# Minibinder trials against ribosomal protein S18-alanine N-acetyltransferase

The target is ribosomal protein S18-alanine N-acetyltransferase from Microbacteriaceae, possibly one domain of it.

Target sequence: MTTDSTELVWRDATSDDATAIALLERELFGSTAWPQEMVREELEGPYRAYTVIEHEGSIVAYGGVLSVGGDGDVQTIAVTESYRGRGLGKQLLHRLLRDAVALGATRVFLEVRADNPVAITLYERSGFEHIGVRRGYYQPDNIDALIMCNRTLQEASE

Starting binder, 92 residues: MRRKLSELYGINVTEEELKKMSAEEILRLALKDDPKKLKEYLKLLDKAEVEEIAGILTIQLPPDEEGKEWTTFKVVKHGDGYIVIANIIKLN

This is the structural model for those sequences.
Amino acid sequence: MTTDSTELVWRDATSDDATAIALLERELFGSTAWPQEMVREELEGPYRAYTVIEHEGSIVAYGGVLSVGGDGDVQTIAVTESYRGRGLGKQLLHRLLRDAVALGATRVFLEVRADNPVAITLYERSGFEHIGVRRGYYQPDNIDALIMCNRTLQEASE
Amino acid sequence: MRRKLSELYGINVTEEELKKMSAEEILRLALKDDPKKLKEYLKLLDKAEVEEIAGILTIQLPPDEEGKEWTTFKVVKHGDGYIVIANIIKLN
């Protein structure tokens, strides 16, 4: 089997990925990154689907969704800095929506900073609509979270 | 970039029972096996926002004492009972 070193490889994450994801968490989020054991618990937990994107044997992006009782929730979407600008965040979001549907979701929620219009626009173009606000959700800068919901679950809204 | 982890707690109550429960009663039942964490959450409950969004009962706690993480609970129907989802957010 020959692996093309320029290809990105998409696969399901497993608990074996906890160490690599935790290391990436530290690179992306510094001292507030989730500890490896919490990452492992998230990867092992029921009702979840996590995806990694690999390039040359290294994880360059990951994301996950939770689906309980027909309600999905986007847990995280992360792309390493050197791999941003390629649409991976959008592609990963669409994969997570498909995973949520496979887990029984009929609607999918997320929270986004109210002061992040780029992300809000991305989610709107992906079928999410603003349905509520969690006041002061993001601290210490005291920024509201917009609660968005995708009830159509369209995978390729461009 | 969104970043949260979730803890899930099953509670064996009917819809009728749930409608009569306070946020405190819900948390005590959900976290009956984790008394240390329950105690931490109950300290914050007086300042919680309790609301229903899209038909989902939500209990939003303020930040913890250090101001670096907080938890929002969502109570969702699952099977013949409910799951309480604790979404935990850390601040950068």

Every structure and every effect on binding described here was computed, and none was measured.

## 1. Ile83 to Pro, Lys90 to Gln

Both replacements fell in the binder's fifth strand. In the starting design, which was the first working design, Ile83 packed on the target's Tyr47 and Val68, while Lys90 lay against the target's Trp34. The double variant scored far below the working design in the prediction, so neither replacement was kept. The model gave no trustworthy placement for the variant, leaving no new contacts to compare. Proline often disrupts a strand because its backbone has no N-H to offer, which may have contributed, but the pair does not show which replacement did the harm.

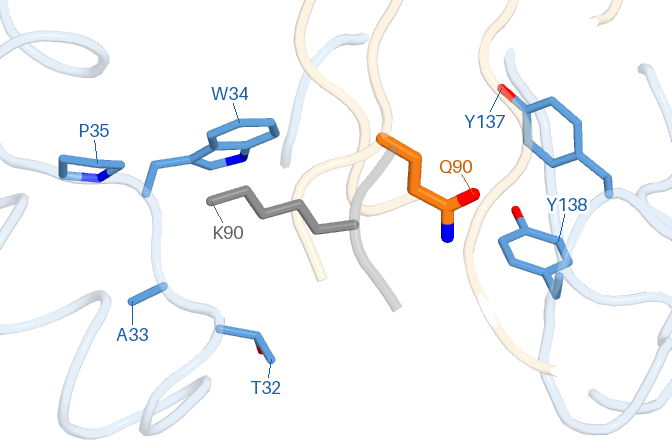
Lys90 to Gln laid onto the earlier design's pose, with the old side chain gray, the new one orange and target residues including Trp34, Tyr137 and Tyr138 blue. In every panel, a dashed line is a polar contact in that particular model; the text follows the consensus of the predictions, so the two can differ.

## 2. Glu49 to Gly, Lys90 to Leu

Glu49, in the binder's second strand, had no steady contact with the target. Lys90 in strand five again started out packed on the target's Trp34. This pair came out ahead in the prediction, and both replacements were carried forward. Leu90 still covered Trp34 and now reached the target's Met38 as well. A greasy side chain probably suits those two neighbors better than a charged one. Gly49 gained no contact, so its share in the result is unknown. Elsewhere, the binder's Arg2 lost several contacts and picked up one with the target's Tyr138.

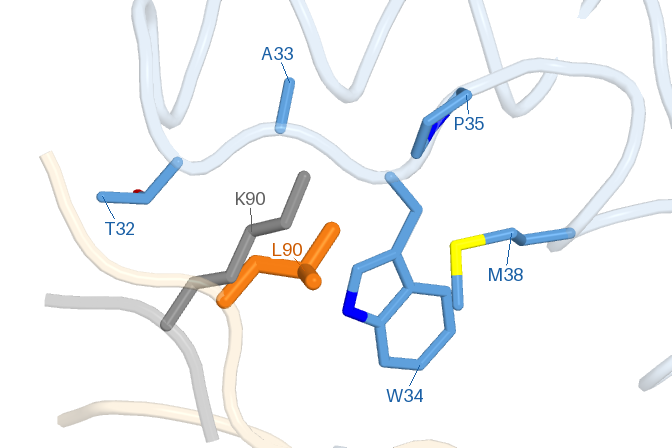
Lys90 to Leu, shown with the target's Trp34, Met38 and nearby residues.

## 3. Arg3 to Phe

Arg3 sat in the loop leading into the binder's first strand. It formed a salt bridge with the target's Glu25 and packed on Phe29, Trp34 and Thr76. With this single replacement the predicted affinity rose, and Phe3 became part of the working design. The salt bridge was gone, but Phe3 packed on Glu25, Trp34, Val39, Glu42, Tyr50 and Thr76, and its backbone hydrogen-bonded to Glu25 and Trp34. The likely reason is that a broad aromatic ring gains more from this mostly buried contact than the lost charge pair had given.

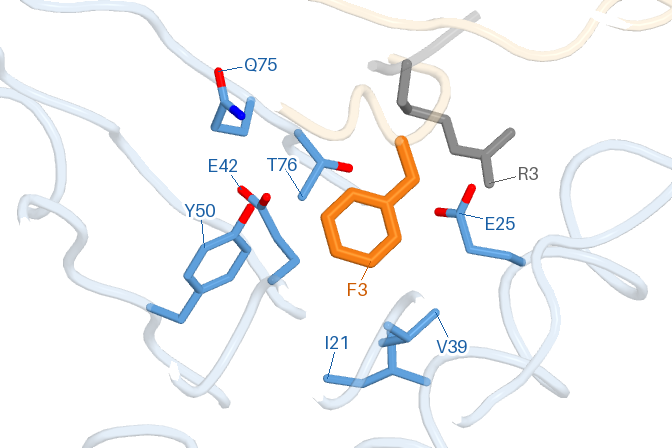
Arg3 to Phe, shown with the target's Glu25, Val39, Glu42, Tyr50 and Thr76.

## 4. Leu8 to Ile, Lys74 to Arg

Leu8, in the binder's first strand, packed on the target's Tyr47 and Leu66. Lys74, in strand four, held a salt bridge with the target's Asp73. Together the two replacements ranked far lower than the working design in the prediction and were dropped. Ile8 kept Tyr47 but lost Leu66, whereas Arg74 kept its salt bridge. The change of shape at position 8 may have hurt, but the contacts do not account for so large a drop, and the pair leaves the blame unassigned.

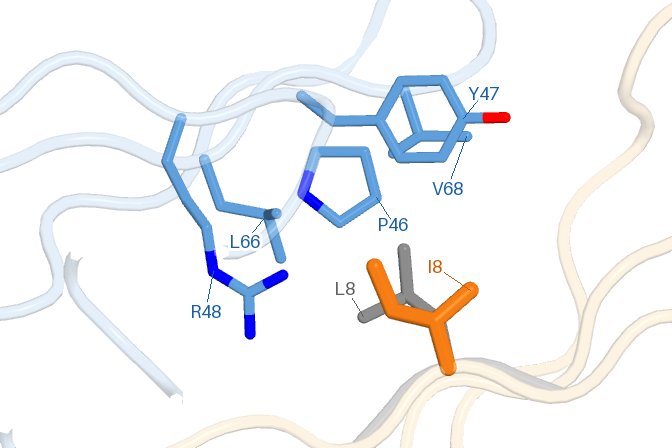
Leu8 to Ile, shown with the target's Tyr47, Leu66 and Val68.

## 5. Ile89 to Asn

Ile89, in the binder's fifth strand, packed on the target's Tyr137. Replacing it left the predicted ranking about level, and the working design kept Ile89. Asn89 exchanged the greasy contact for a hydrogen bond to the same tyrosine. Tyrosine has both an aromatic ring and a polar hydroxyl, so it can probably accommodate either kind of partner. Small shifts appeared elsewhere too: the binder's Ser6 traded a hydrogen bond with the target's Gln75 for ones with Glu42 and Arg48.

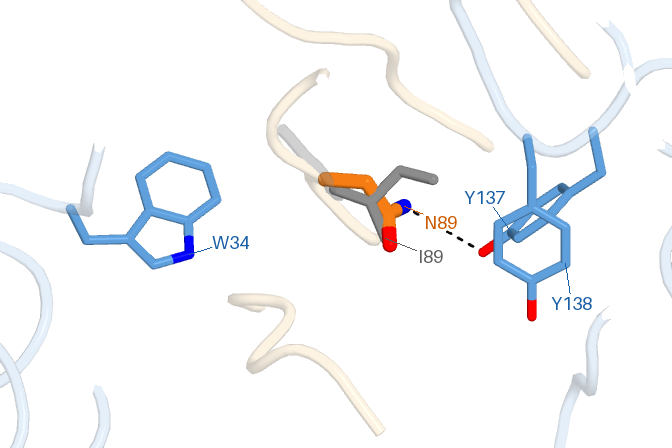
Ile89 to Asn, shown with the target's Trp34, Tyr137 and Tyr138.

## 6. Gln60 to Arg

Gln60, in the binder's third strand, made a hydrogen bond to the target's Arg134. The arginine variant scored neither clearly above nor clearly below the working design in the prediction, so Gln60 stayed. Arg60 packed against Arg134 without the hydrogen bond. Two positive groups side by side would normally repel, but the even result suggests that this spot carries little weight, perhaps because the long side chains can keep their charges apart. The binder's Lys4 also lost its salt bridge with the target's Asp73 in this model.

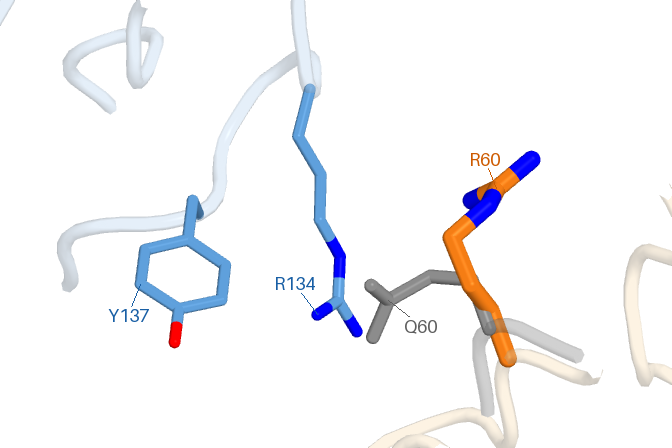
Gln60 to Arg, shown with the target's Arg134 and Tyr137.

## 7. Arg2 to Trp, Lys77 to Leu

Arg2, in the binder's opening loop, now packed on the target's Phe29. Lys77, in strand four, had only marginal contact with the target's Gly69. The pair came out far behind in the prediction, and the working design was unchanged. No reliable pose emerged, so the contacts cannot explain the fall. A bulky tryptophan may fit this loop poorly, but leucine at position 77 could equally be at fault.

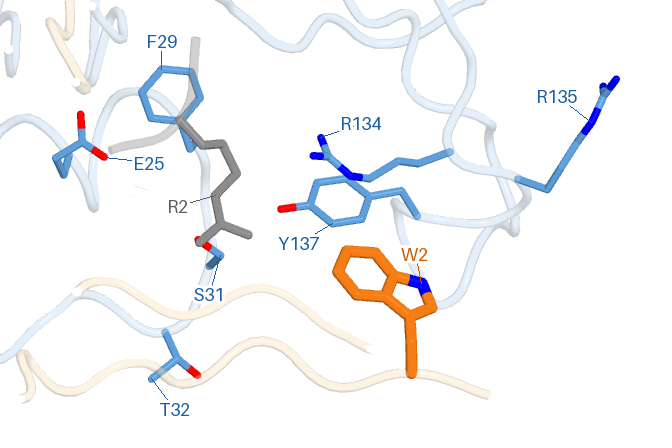
Arg2 to Trp laid onto the earlier design's pose, with the target's Phe29, Thr32, Arg134 and Tyr137 among the residues shown.

## 8. Phe3 to Tyr, Ile88 to Val

Phe3 occupied the pocket described in trial 3, lined by the target's Glu25, Trp34, Val39, Glu42, Tyr50 and Thr76. Ile88, in the binder's fifth strand, packed on the target's Trp34. With both replaced, the predicted affinity fell, and the working design kept Phe3 and Ile88. Tyr3 lost its packing on Val39 and Glu42 and its backbone hydrogen bond to Glu25, though it gained contact with Tyr62. Val88 still touched Trp34. The extra hydroxyl may sit awkwardly among greasy neighbors, but the shorter Val88 could also have contributed.

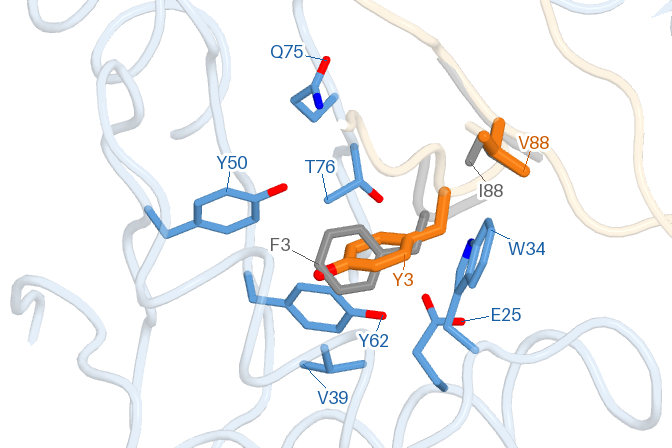
Phe3 to Tyr and Ile88 to Val, shown with the target's Glu25, Trp34, Val39, Tyr50 and Tyr62.

## 9. Leu8 to Ile

This trial made the position 8 replacement from trial 4 on its own. Leu8 packed on the target's Tyr47 and Leu66, as before. The variant ranked lower than the working design in the prediction, though without the large drop of the earlier pair, and Leu8 was retained. Ile8 again touched Tyr47 but not Leu66. Leucine and isoleucine are equally greasy and nearly equal in size, so the difference probably lies in where the side chain branches. By comparison, adding Lys74 to Arg appears to have made matters worse, although its salt bridge survived.

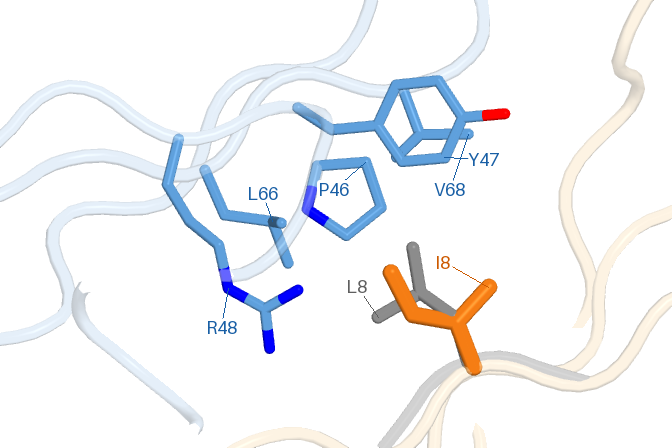
Leu8 to Ile as a single replacement, shown with the target's Tyr47, Arg48, Leu66 and Val68.

## 10. Ile83 to Val

Ile83, in the binder's fifth strand, packed on the target's Tyr47 and Val68. Valine made no clear difference to the predicted ranking, and the working design kept isoleucine. Val83 held its contact with Val68 and gave up the one with Tyr47. The side chain is slightly smaller but still greasy and still at home in a strand, which probably explains why so little changed.

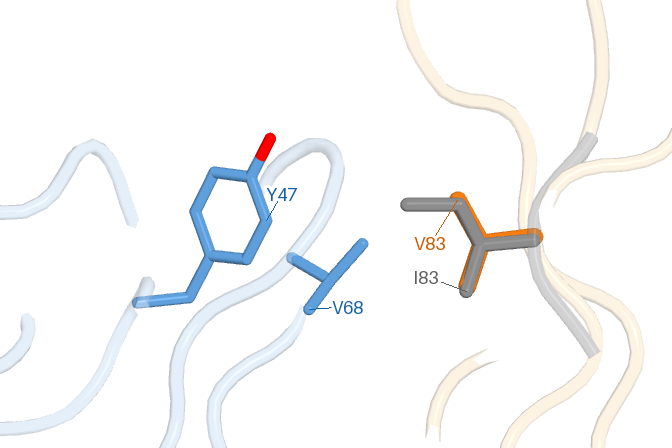
Ile83 to Val, shown with the target's Tyr47 and Val68.

## 11. Ala54 to Ser, Thr72 to Ile

Ala54, in a loop between the binder's second and third strands, packed on the target's Phe109, and its backbone hydrogen-bonded to Arg107. Thr72, in strand four, only grazed the target's Arg134 and Tyr137. The double variant scored far below the working design in the prediction, and both original residues stayed. The model offered no dependable pose. Serine would put a polar group beside Phe109, a possible cost, but nothing here separates its effect from that of Ile72.

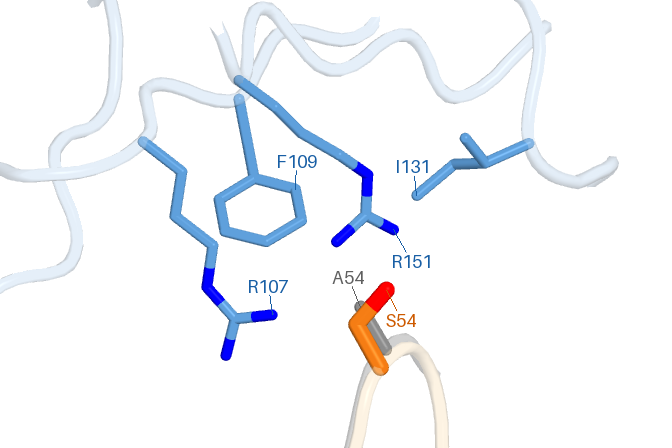
Ala54 to Ser laid onto the earlier design's pose, with the target's Arg107, Phe109, Ile131 and Arg151.

## 12. Met1 to Asp

Met1, at the start of the binder, packed on the target's Val74 and Thr76, and its backbone hydrogen-bonded to Thr76 and Ile77. The aspartate variant was predicted to perform about as well as the working design, which kept Met1. Asp1 lost the side-chain packing but retained the backbone hydrogen bonds. Those bonds do not depend on which side chain is present, a likely reason for the even result.

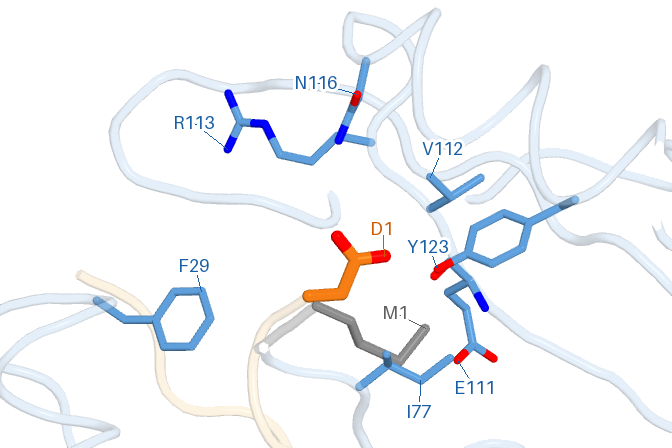
Met1 to Asp, shown with the target's Ile77, Glu111, Arg113 and Tyr123 among its neighbors.

## 13. Trp70 to Phe

Trp70, in the binder's fourth strand, packed on the target's Gly136, Tyr137 and Gln139. Phenylalanine brought no real movement in the predicted ranking, and the working design kept tryptophan. Phe70 touched only Tyr137. One aromatic residue had replaced another, and the contact with Tyr137 was probably the part that mattered most. The binder's Lys4 again lost its salt bridge with the target's Asp73, as in trial 6, and again the ranking held.

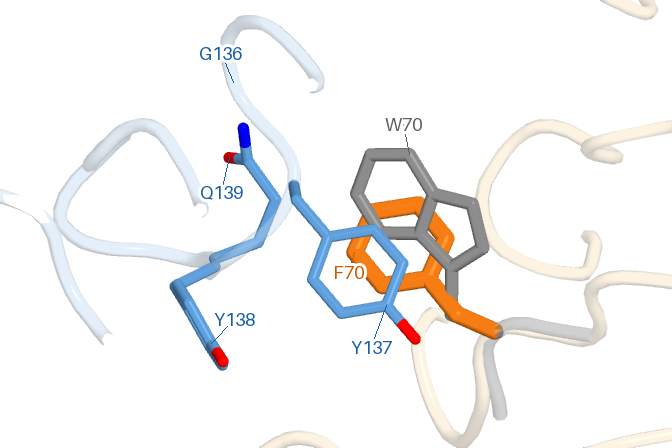
Trp70 to Phe, shown with the target's Gly136, Tyr137, Tyr138 and Gln139.

## 14. Arg2 to Asn

Arg2, in the opening loop, packed on the target's Phe29. The asparagine variant finished roughly even with the working design in the prediction, so Arg2 remained. Asn2 left Phe29 and touched the target's Tyr138 instead. The binder's Phe3 lost its backbone hydrogen bond to Trp34, while Ser6 gained hydrogen bonds to Glu42 and Arg48. The loop probably tolerates a smaller, uncharged side chain because Arg2 had few contacts to lose.

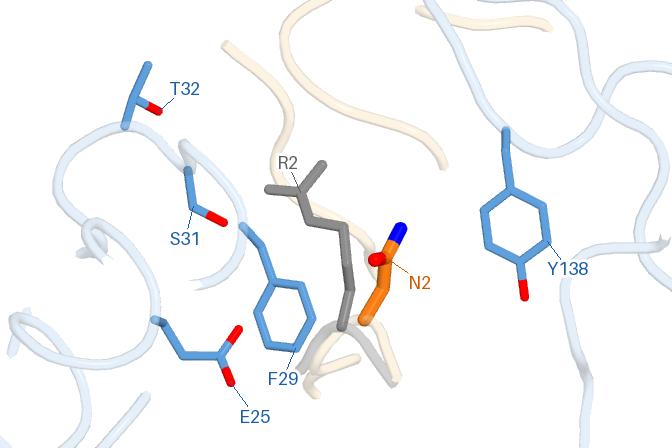
Arg2 to Asn, shown with the target's Glu25, Phe29, Thr32 and Tyr138.

## 15. Arg2 to Tyr

The same Arg2, still packed on the target's Phe29, was replaced by an aromatic residue. Once more the predicted affinity stayed about where it was, and the working design did not change. Tyr2 packed on both Phe29 and Tyr138, yet this wider contact brought no visible gain. Together with trial 14, this suggests that the loop is permissive, so the failure in trial 7 cannot be put down to aromatic character alone.

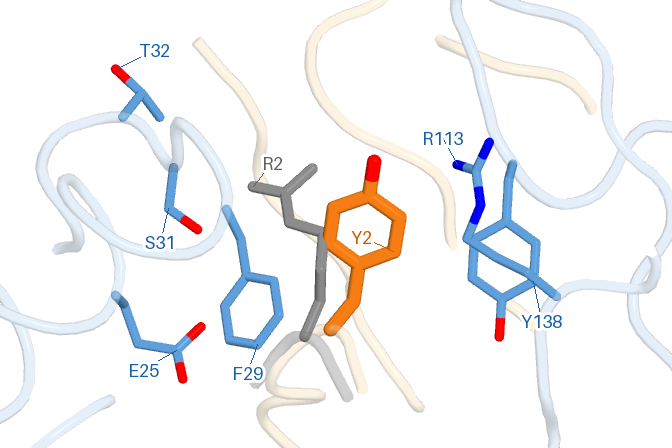
Arg2 to Tyr, shown with the target's Phe29, Thr32, Arg113 and Tyr138.

## 16. Trp70 to Arg, Asn92 to Gln

Trp70 packed on the target's Gly136, Tyr137 and Gln139. Asn92, the binder's last residue, made only faint contact with Ser31, Gln139 and Pro140. This pair ranked higher than the working design in the prediction, and both replacements were carried forward. The side chain of Arg70 hydrogen-bonded to the backbone of Gly136 and Tyr137 while still packing on Tyr137. These added polar contacts are a plausible source of the gain. Gln92 had just a faint contact with Thr32, but its contribution was not tested separately.

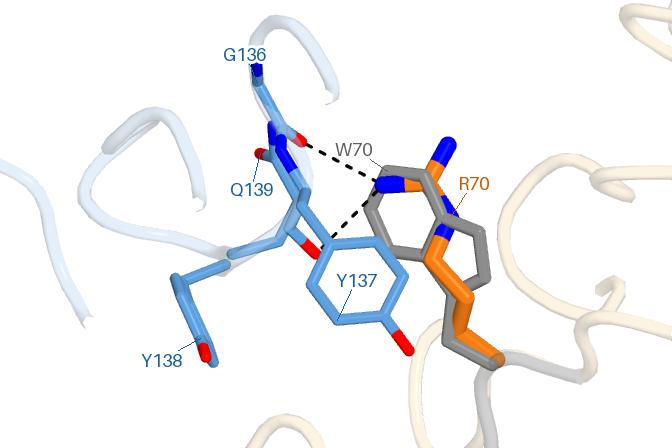
Trp70 to Arg, shown with the target's Gly136, Tyr137, Tyr138 and Gln139.

## 17. Phe3 to Arg, Gln92 to Asn

Both replacements restored residues from the starting design. Phe3 packed on the target's Ile21, Glu25, Val39, Glu42, Tyr50 and Thr76, with backbone hydrogen bonds to Glu25 and Trp34; Gln92 only brushed Thr32. The variant came out behind in the prediction, and the working design stood. Arg3 regained its salt bridge with Glu25, packed on Phe29 and hydrogen-bonded to the backbone of Thr32, but lost the wider packing. Asn92 gained contacts with Gln139 and Pro140. The loss of the aromatic ring is the likelier cause, in line with trial 3.

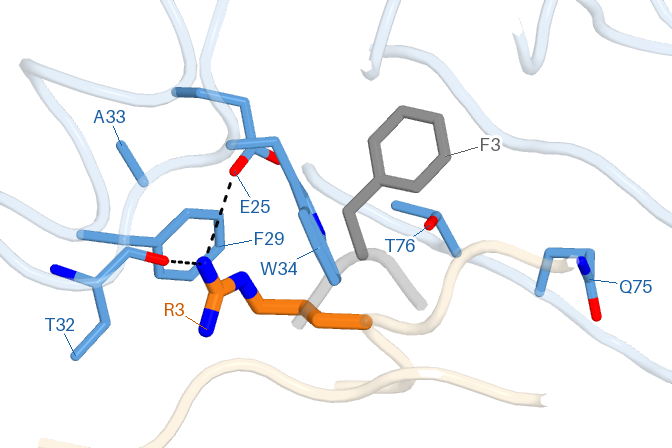
Phe3 to Arg, shown with the target's Glu25, Phe29, Thr32, Trp34 and Thr76.

## The final design

The best design overall was the one reached in trial 16. It carries Phe3, Gly49, Arg70, Leu90 and Gln92, and its predicted affinity is far above that of the starting design.

Final sequence: MRFKLSELYGINVTEEELKKMSAEEILRLALKDDPKKLKEYLKLLDKAGVEEIAGILTIQLPPDEEGKERTTFKVVKHGDGYIVIANIILLQ

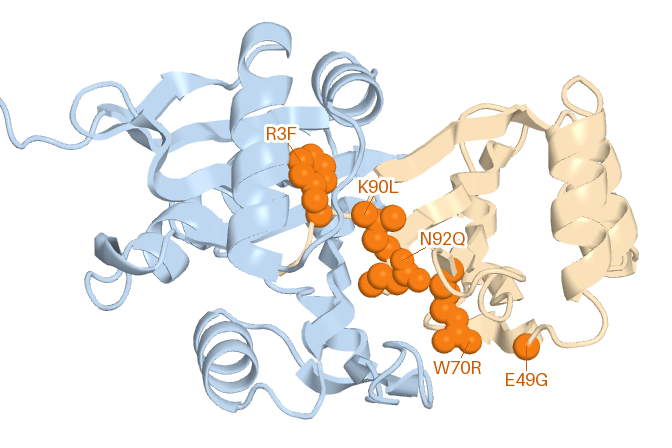
The whole final complex, with the target pale blue, the binder pale orange and the side chains that differ from the start as orange spheres.

## What this target wants from a binder

The predictions favor a flat aromatic side chain at position 3, set among the target's Glu25, Val39, Glu42, Tyr50 and Thr76. Phenylalanine beat arginine in a clean comparison; tyrosine also fell behind, though alongside another replacement. Position 8, against Tyr47, favors leucine over isoleucine. Position 90, facing Trp34, appears to favor a greasy residue such as leucine, although that gain came together with Gly49.

At position 70, near Gly136 and Tyr137, an aromatic residue serves, and arginine may do better by reaching the target's backbone; its gain was shared with Gln92. Position 83, beside Val68, accepts isoleucine or valine, while proline is best avoided there, with the caution that it was tried only in a pair. Keeping alanine at position 54, by Phe109, is the safer choice for the same reason.

Positions 1, 60 and 89 tolerated the single changes tried, and position 2 accepted arginine, asparagine or tyrosine. They look like poor places to seek large predicted gains, but useful ones for adjusting other properties. Lys74 faces Asp73 and is best left alone, since arginine kept the salt bridge yet belonged to a pair that fared badly. The broader lesson is that keeping or gaining one contact does not guarantee a better prediction: the fit of the whole side chain matters more.